The target, a histidine kinase from Thermomonas (possibly a single domain of it): MRRGGLTLSEALEREHALRNALNVLELSLSLAKDAMADGDTVRASDFMARAEQACVQCRTLFDIPAAIAPVPAKPD

The starting binder, an antibody Fv: VH: EVQLVESGGGLVQPGGSLRLSCAASGFDIGDYLIHWVRQSPGKGLEWVARINAKKNVIRYADSVKGRFTISADTSKNTAYLQMNSLRAEDTAIYYCSRMDPFNYTDDDYWGQGTLVTVSS VL: DIQMTQSPILLSASVGDRVTITCRASQDILDLLAWYQQRTNGSPRLLIYSADKLYSGVPSRFSGSRSGTDFTLTISSLQPEDEADYYCQQDARIPFTFGAGTKVEIK

This is the structural model for those sequences.
Amino acid sequence: MRRGGLTLSEALEREHALRNALNVLELSLSLAKDAMADGDTVRASDFMARAEQACVQCRTLFDIPAAIAPVPAKPD
Amino acid sequence: EVQLVESGGGLVQPGGSLRLSCAASGFDIGDYLIHWVRQSPGKGLEWVARINAKKNVIRYADSVKGRFTISADTSKNTAYLQMNSLRAEDTAIYYCSRMDPFNYTDDDYWGQGTLVTVSS
Amino acid sequence: DIQMTQSPILLSASVGDRVTITCRASQDILDLLAWYQQRTNGSPRLLIYSADKLYSGVPSRFSGSRSGTDFTLTISSLQPEDEADYYCQQDARIPFTFGAGTKVEIK
């Protein structure tokens, strides 16, 4: 069944992708912090770039319309 | 030519001490991370310690904390691993290796290893 | 600590075969995984870094891939000189743990 711009399957895939992008963002920031503590500025910069890219991915996924709930209809 | 050469291994009784050396050539150890990694039949490959000599940042595996000390002398282009309070489970071949902190290509050069045997 | 579960422990194959070795991380490590080769009486030799990047001087028959926390080393056409032990290592978080290794032998 198609609902708005996404099927139910497509909406679940979008949710998975958002969860994955948020995980990458959090992990990359944690690793950047560790690299800074180690004085490894190049590694820290690489992880910050990964965090930025994950943030971009989150914004891109938000541009996909969410699934529309079934229309509640009561016959007259 | 990039080379790492470990030395200082040997037979020692439990509770004893040894100092391992890792002599580097073909690169400046101040520009790289230096690792000690050991290999034993029971535990396989095990990371032991890391030093960033330029930033003076050091990390250890929990199994060796308080007993082992990693250090570097950039004027001699040599890293060291001082091993105190040795135990039978420290018996292993000890390798030193380098890691490029700029490209983070993992440990791209390793020495030949030096054998440490801790036995009564 | 991050556990690296490597399989198979032993792999017997013929020259020319496609060989696949897998490594699973117990938690997310991004692409921060290396593959090493160790021949009998030799030191570890870096093959693949960052999960899928071929190290300089390593033959192109070696490749790496990642799917989530599952990592694969592939030898597209096994050669006699590839008889060795192979190890994965994560370098995301201290301690930098290794897999238990895979022995590849030529039958």

The site is a mostly helical stretch of the target from Asn23 to Arg50, with a short loop at Gly39 and Asp40. It mixes hydrophobic residues (Val24, Leu27, Leu31, Val42, Phe47) with charged ones such as Asp34, Asp38 and Arg43. Binder residues are marked HC (heavy chain) or LC (light chain) and numbered sequentially along each chain, not by an antibody scheme. Every structure, and every verdict on whether a swap helps, hurts or preserves binding, is computed rather than measured. Each design is built from the incumbent, the best design so far.

Q: What is the predicted net effect of HC R50S on the starting design's binding?

A: A net loss. HC Arg50 forms a salt bridge with target Asp38, whereas the short, neutral serine holds no steady contact. The binder shifts, bringing HC Phe102 against target Arg43, Asp46 and Phe47, but that apparently cannot replace the charge pair.

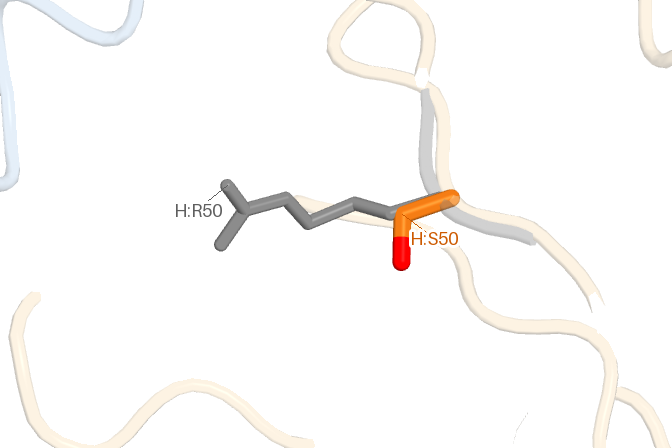
HC R50S with the old binder laid onto the new pose, old side chain gray and new one orange; target residues, blue in other close-ups, are too distant to draw. The close-ups each come from a single predicted structure, whose polar contacts are dashed; the description keeps to bonds found in a majority of the models.

Q: Does LC L30T compromise predicted binding relative to the incumbent?

A: Yes, severely. LC Leu30, in CDR-L1, rests against target Leu27 and Leu31. With threonine the binder cannot be placed reliably, so the cause is an inference: a smaller, more polar side chain probably covers these leucines poorly.

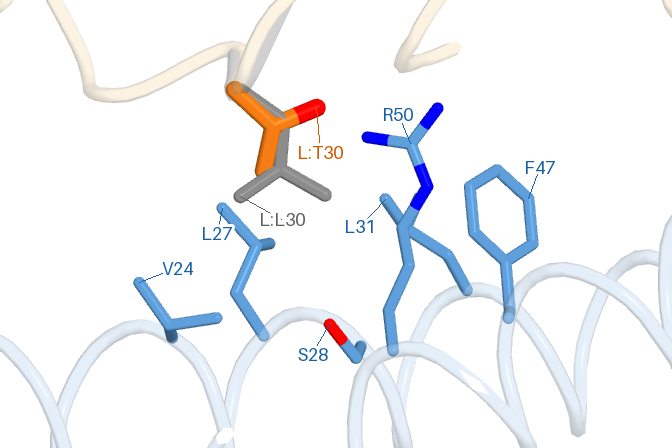
LC L30T laid onto the earlier pose, with target Leu27, Leu31 and Phe47.

Q: Claim: LC D31G and the incumbent are predicted to bind about equally. True or false?

A: False; the variant fares far worse. LC Asp31 pairs with target Arg50, and the glycine design has no dependable pose. Losing that salt bridge is the likely cause, though glycine may also loosen the loop.

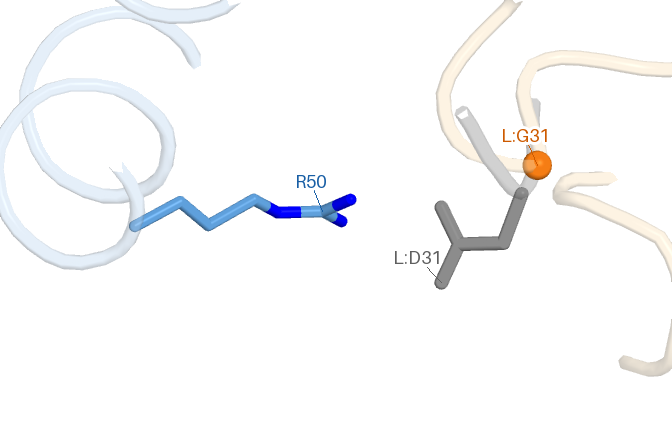
LC D31G beside target Arg50.

Q: What is the net effect on modelled binding when the incumbent receives HC V57I?

A: A net gain, and this design becomes the incumbent. Both valine and isoleucine at this CDR-H2 position lie against target Asp38. The extra carbon may give a closer fit, but the position gains no new partner.

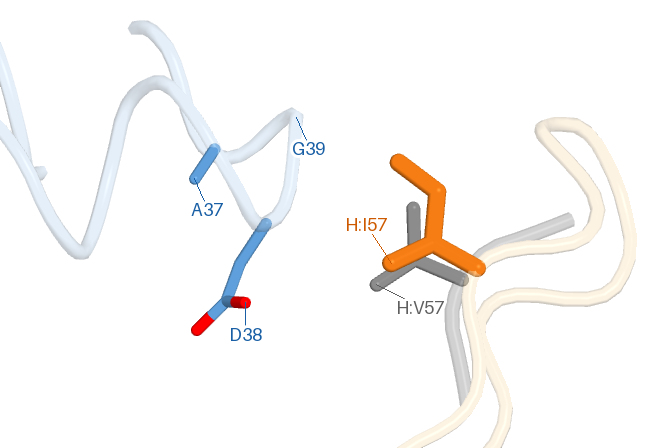
HC V57I with target Ala37, Asp38 and Gly39.

Q: Does HC R50S compromise predicted binding in this new incumbent?

A: Yes, and this time the drop is large. The swap again removes a salt bridge to target Asp38, and now no trustworthy pose emerges. Losses in both backgrounds suggest that this charge pair matters.

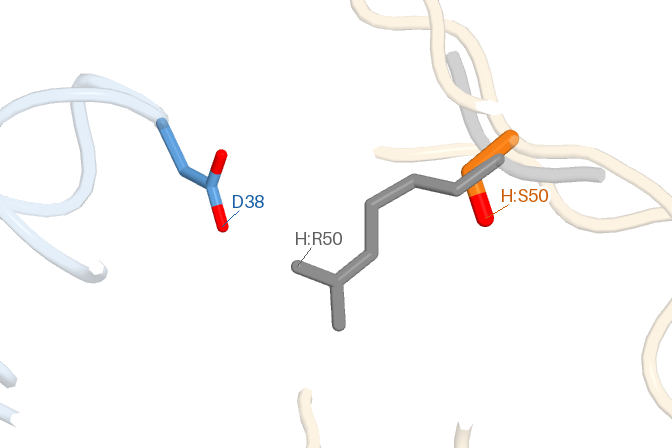
HC R50S laid onto the earlier pose, with target Asp38.

Q: Claim: HC F102L with LC L30R leaves computed binding about the same. True or false?

A: False; it falls sharply. In the incumbent, HC Phe102 only grazes target Val42, while LC Leu30 covers target Val24, Leu27 and Leu31. Arginine plausibly suits that hydrophobic patch poorly, but the new pose is uncertain and neither swap is isolated.

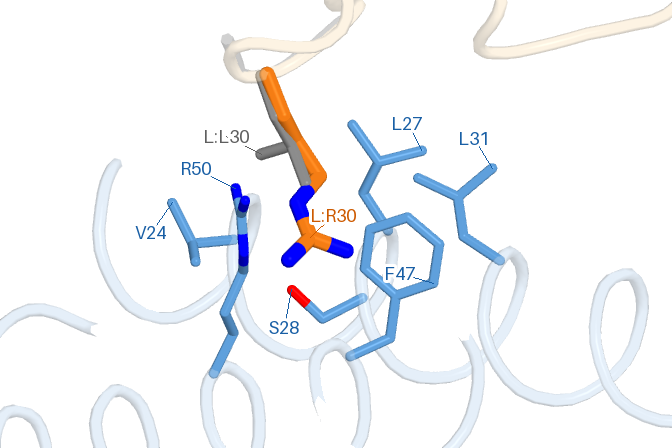
LC L30R laid onto the earlier pose, with target Val24, Leu27 and Leu31.

Q: What net effect on binding is expected from HC F102W?

A: Essentially none, and the incumbent stays. The larger ring in CDR-H3 settles against target Val42, which phenylalanine only brushes, but LC Leu30 loses touch with target Val24. The two changes may cancel.

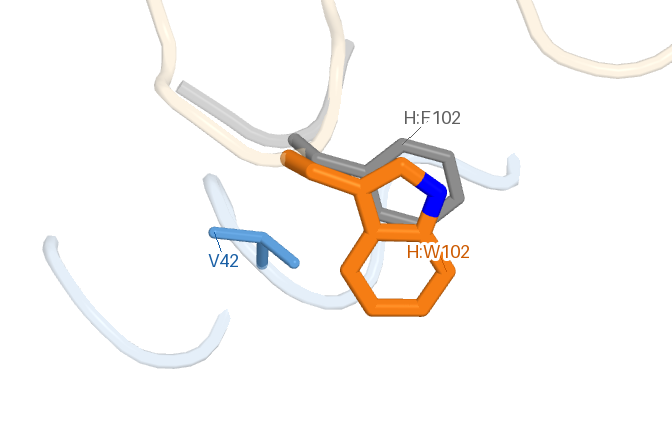
HC F102W beside target Val42.

Q: Does HC R59I compromise modelled binding?

A: Yes, badly. HC Arg59, in CDR-H2, makes a salt bridge with target Asp38 and a hydrogen bond to the backbone of target Ala37. Isoleucine still touches the aspartate but can make neither bond. The disturbance seems to spread: HC Arg50 trades target Asp38 for Asp40 and nears the like-charged target Arg43, while HC Lys55 and HC Ile57 lose their contacts with target Gly39 and Asp38, respectively.

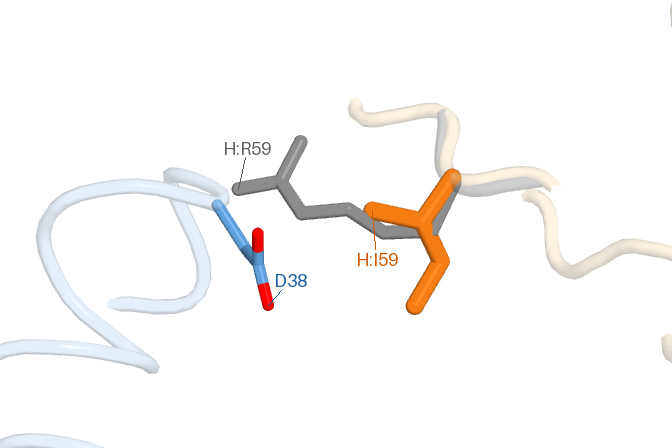
HC R59I with target Asp38, the old binder laid onto the new pose.

Q: Claim: HC R59Y matches the incumbent in predicted binding. True or false?

A: False; it is far worse. Tyrosine can donate a hydrogen bond but cannot replace the salt bridge to target Asp38. No reliable pose emerges, yet the isoleucine and tyrosine results together suggest that arginine's charge and reach matter here.

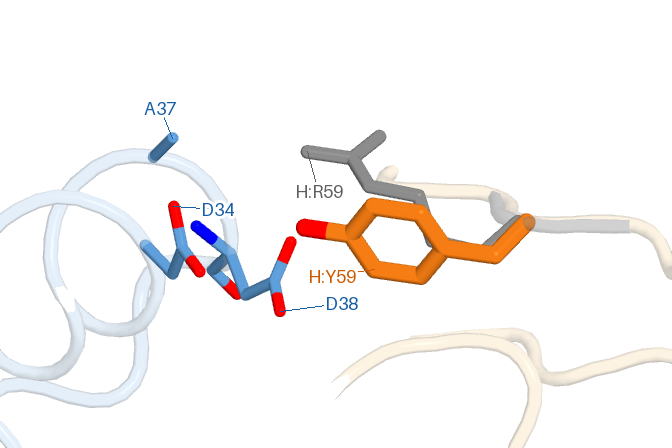
HC R59Y laid onto the earlier pose, with target Asp34, Ala37 and Asp38.

Q: What is the computed net effect on binding of HC R59T together with LC R93L?

A: A large net loss. Besides removing HC Arg59, this design gives up LC Arg93 in CDR-L3, which hydrogen-bonds to target Ser30, lies against Leu31 and pairs with Asp34. Neither replacement can form a salt bridge. The pose is unresolved, and the blame cannot be divided.

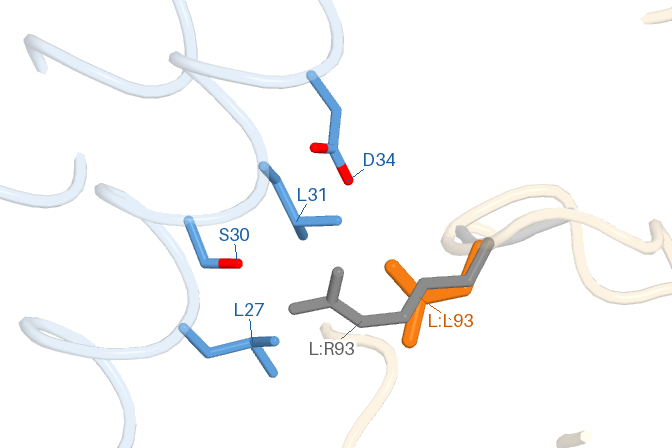
LC R93L laid onto the earlier pose, with target Ser30, Leu31 and Asp34.

Q: Does HC L33F compromise predicted binding?

A: No, it is an improvement and is carried forward. HC Leu33, in CDR-H1, has no lasting contact with the target, whereas phenylalanine reaches target Asp40. The larger ring probably helps by extending the interface over the target's loop.

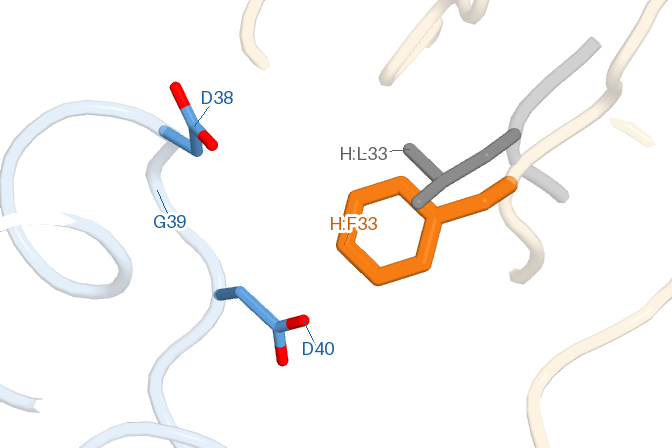
HC L33F with target Asp38, Gly39 and Asp40.

Q: Claim: LC A92V and the incumbent are expected to bind about equally. True or false?

A: False; the variant does worse. LC Ala92 makes a backbone hydrogen bond to target Arg43. Valine touches target Leu31 instead, and HC Tyr104 parts from target Asp46. The branched side chain may nudge CDR-L3 out of hydrogen-bonding position.

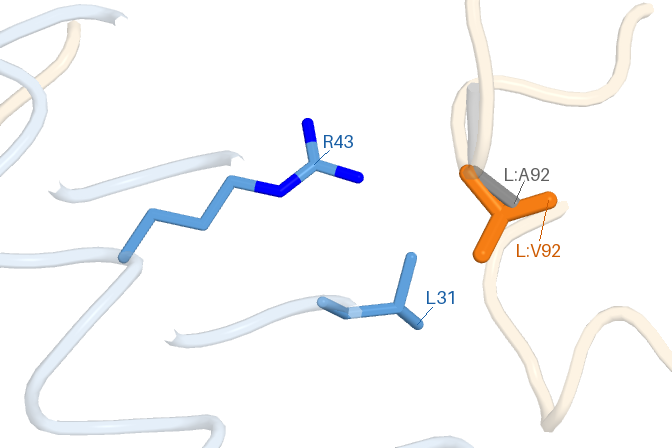
LC A92V with target Leu31 and Arg43.

Q: What is the net effect on predicted binding when the incumbent receives LC R93E?

A: A large net loss. LC Arg93 engages target Ser30, Leu31 and Asp34, while glutamate keeps none of these contacts. Reversing the charge removes the salt bridge and probably makes target Asp34 repel the side chain.

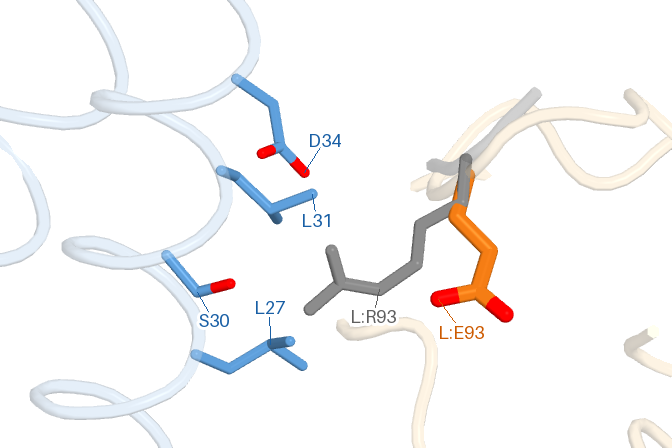
LC R93E with target Ser30, Leu31 and Asp34.

Q: Does combining HC A53V and HC D100K compromise computed binding?

A: No, it improves it, and both swaps join the incumbent. Neither position, in CDR-H2 and CDR-H3 respectively, contacts the target steadily before or after. Elsewhere, HC Phe102 picks up target Asp46 and HC Lys55 leaves target Gly39. These contacts do not clearly explain the gain, and neither swap can be credited alone.

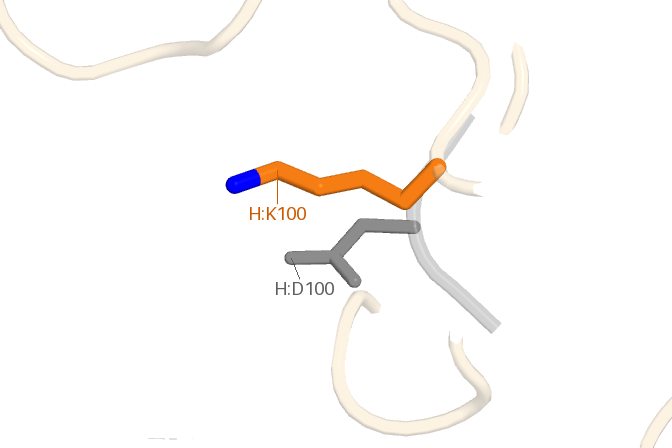
HC D100K, with no target residue near enough to draw.

Q: Claim: LC D28S with LC L32F matches the incumbent in modelled binding. True or false?

A: False; the variant does worse. LC Asp28 hydrogen-bonds to target Asn23 and rests on Leu27, whereas serine loses the bond and only skims the leucine. Further along CDR-L1, phenylalanine keeps LC Leu32's contact with target Phe47 and adds target Arg50, while HC Phe102 comes away from target Arg43. The lost contacts may outweigh the new one, but the two swaps cannot be judged separately.

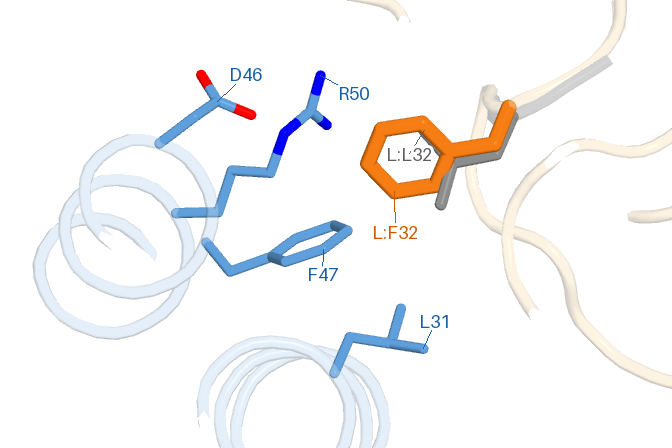
LC L32F with target Leu31, Phe47 and Arg50.

Q: What net effect on binding is predicted for HC I57P?

A: A net loss. Proline lies against target Asp38 as isoleucine does, but HC Asn52 loses its hydrogen bond to the backbone of target Gly39. Proline's rigid ring may distort CDR-H2 enough to displace that asparagine.

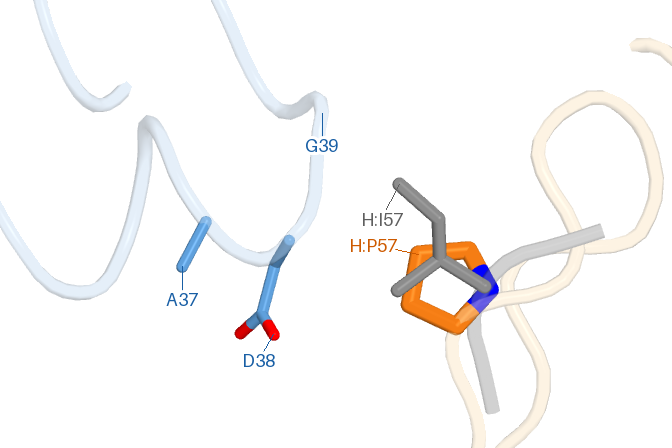
HC I57P with target Ala37, Asp38 and Gly39.

Q: Does HC I57R together with LC L30Y compromise predicted binding?

A: Yes, greatly. HC Arg57 keeps the contact with target Asp38 and adds a hydrogen bond to the backbone of target Ala37. Where LC Leu30 covers target Val24 and Leu27, tyrosine meets target Leu27, Phe47 and Arg50, and LC Asp28 loses its hydrogen bond to target Asn23. The ring may displace CDR-L1, or a third arginine may crowd target Asp38, but neither swap is tested alone.

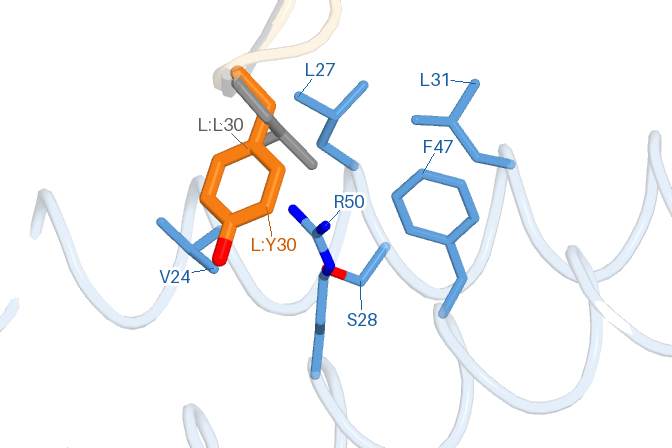
LC L30Y with target Val24, Leu27, Phe47 and Arg50.

Q: Claim: LC D28F and the incumbent are predicted to bind about equally. True or false?

A: True, and the incumbent stays. Phenylalanine gives up aspartate's hydrogen bond to target Asn23 but lies across target Asn23, Val24 and Leu27, while LC Leu30 gains target Phe47. The added packing seems to offset the lost bond.

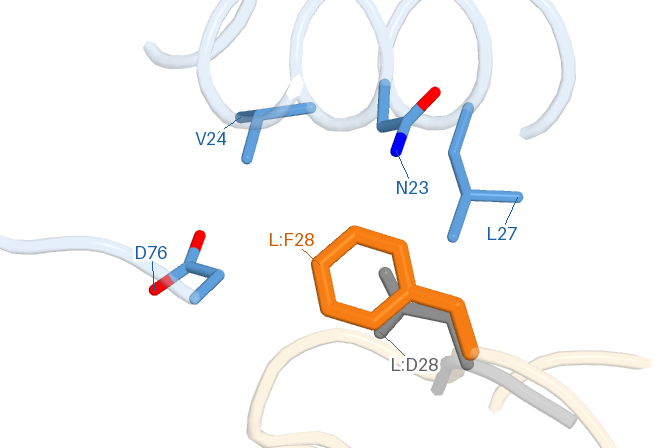
LC D28F with target Asn23, Val24 and Leu27.

The best design overall carries HC L33F, A53V, V57I and D100K, with the light chain unchanged. Its interface is modelled with confidence, and it is predicted to bind far better than the starting design.

Its sequence: VH: EVQLVESGGGLVQPGGSLRLSCAASGFDIGDYFIHWVRQSPGKGLEWVARINVKKNIIRYADSVKGRFTISADTSKNTAYLQMNSLRAEDTAIYYCSRMKPFNYTDDDYWGQGTLVTVSS VL: DIQMTQSPILLSASVGDRVTITCRASQDILDLLAWYQQRTNGSPRLLIYSADKLYSGVPSRFSGSRSGTDFTLTISSLQPEDEADYYCQQDARIPFTFGAGTKVEIK

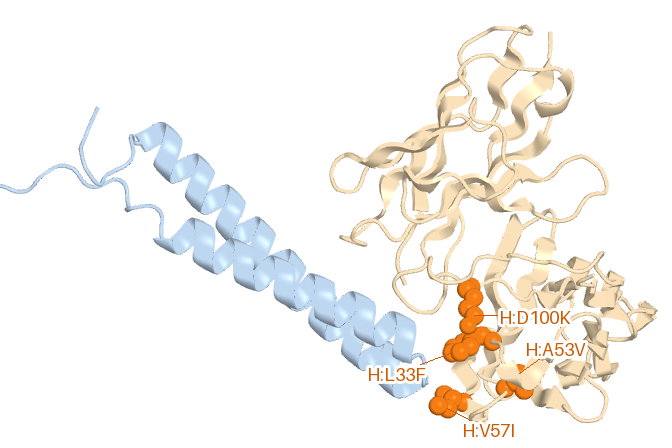
The whole final complex, target pale blue and binder pale orange, with side chains that differ from the start as orange spheres.

Against this target, the predictions favor keeping four charge pairs: HC Arg50 and HC Arg59 with target Asp38, LC Arg93 with target Asp34, and LC Asp31 with target Arg50. Every design that neutralizes or reverses one of these binder charges loses ground. They also favor a medium-sized hydrophobic side chain, LC Leu30, over target Val24 and Leu27. Threonine does far worse there, as do the paired designs containing arginine or tyrosine.

Around that core, the predictions favor HC Ile57 against target Asp38, an aromatic HC Phe33 against target Asp40, and a small LC Ala92 whose backbone can reach target Arg43. HC Val53 and HC Lys100 help as a pair, without steady contacts of their own. There is some freedom at HC Phe102, which tolerates tryptophan, and at LC Asp28, which tolerates phenylalanine. The predictions argue against proline in place of HC Ile57, valine in place of LC Ala92, and giving up a salt bridge for extra packing.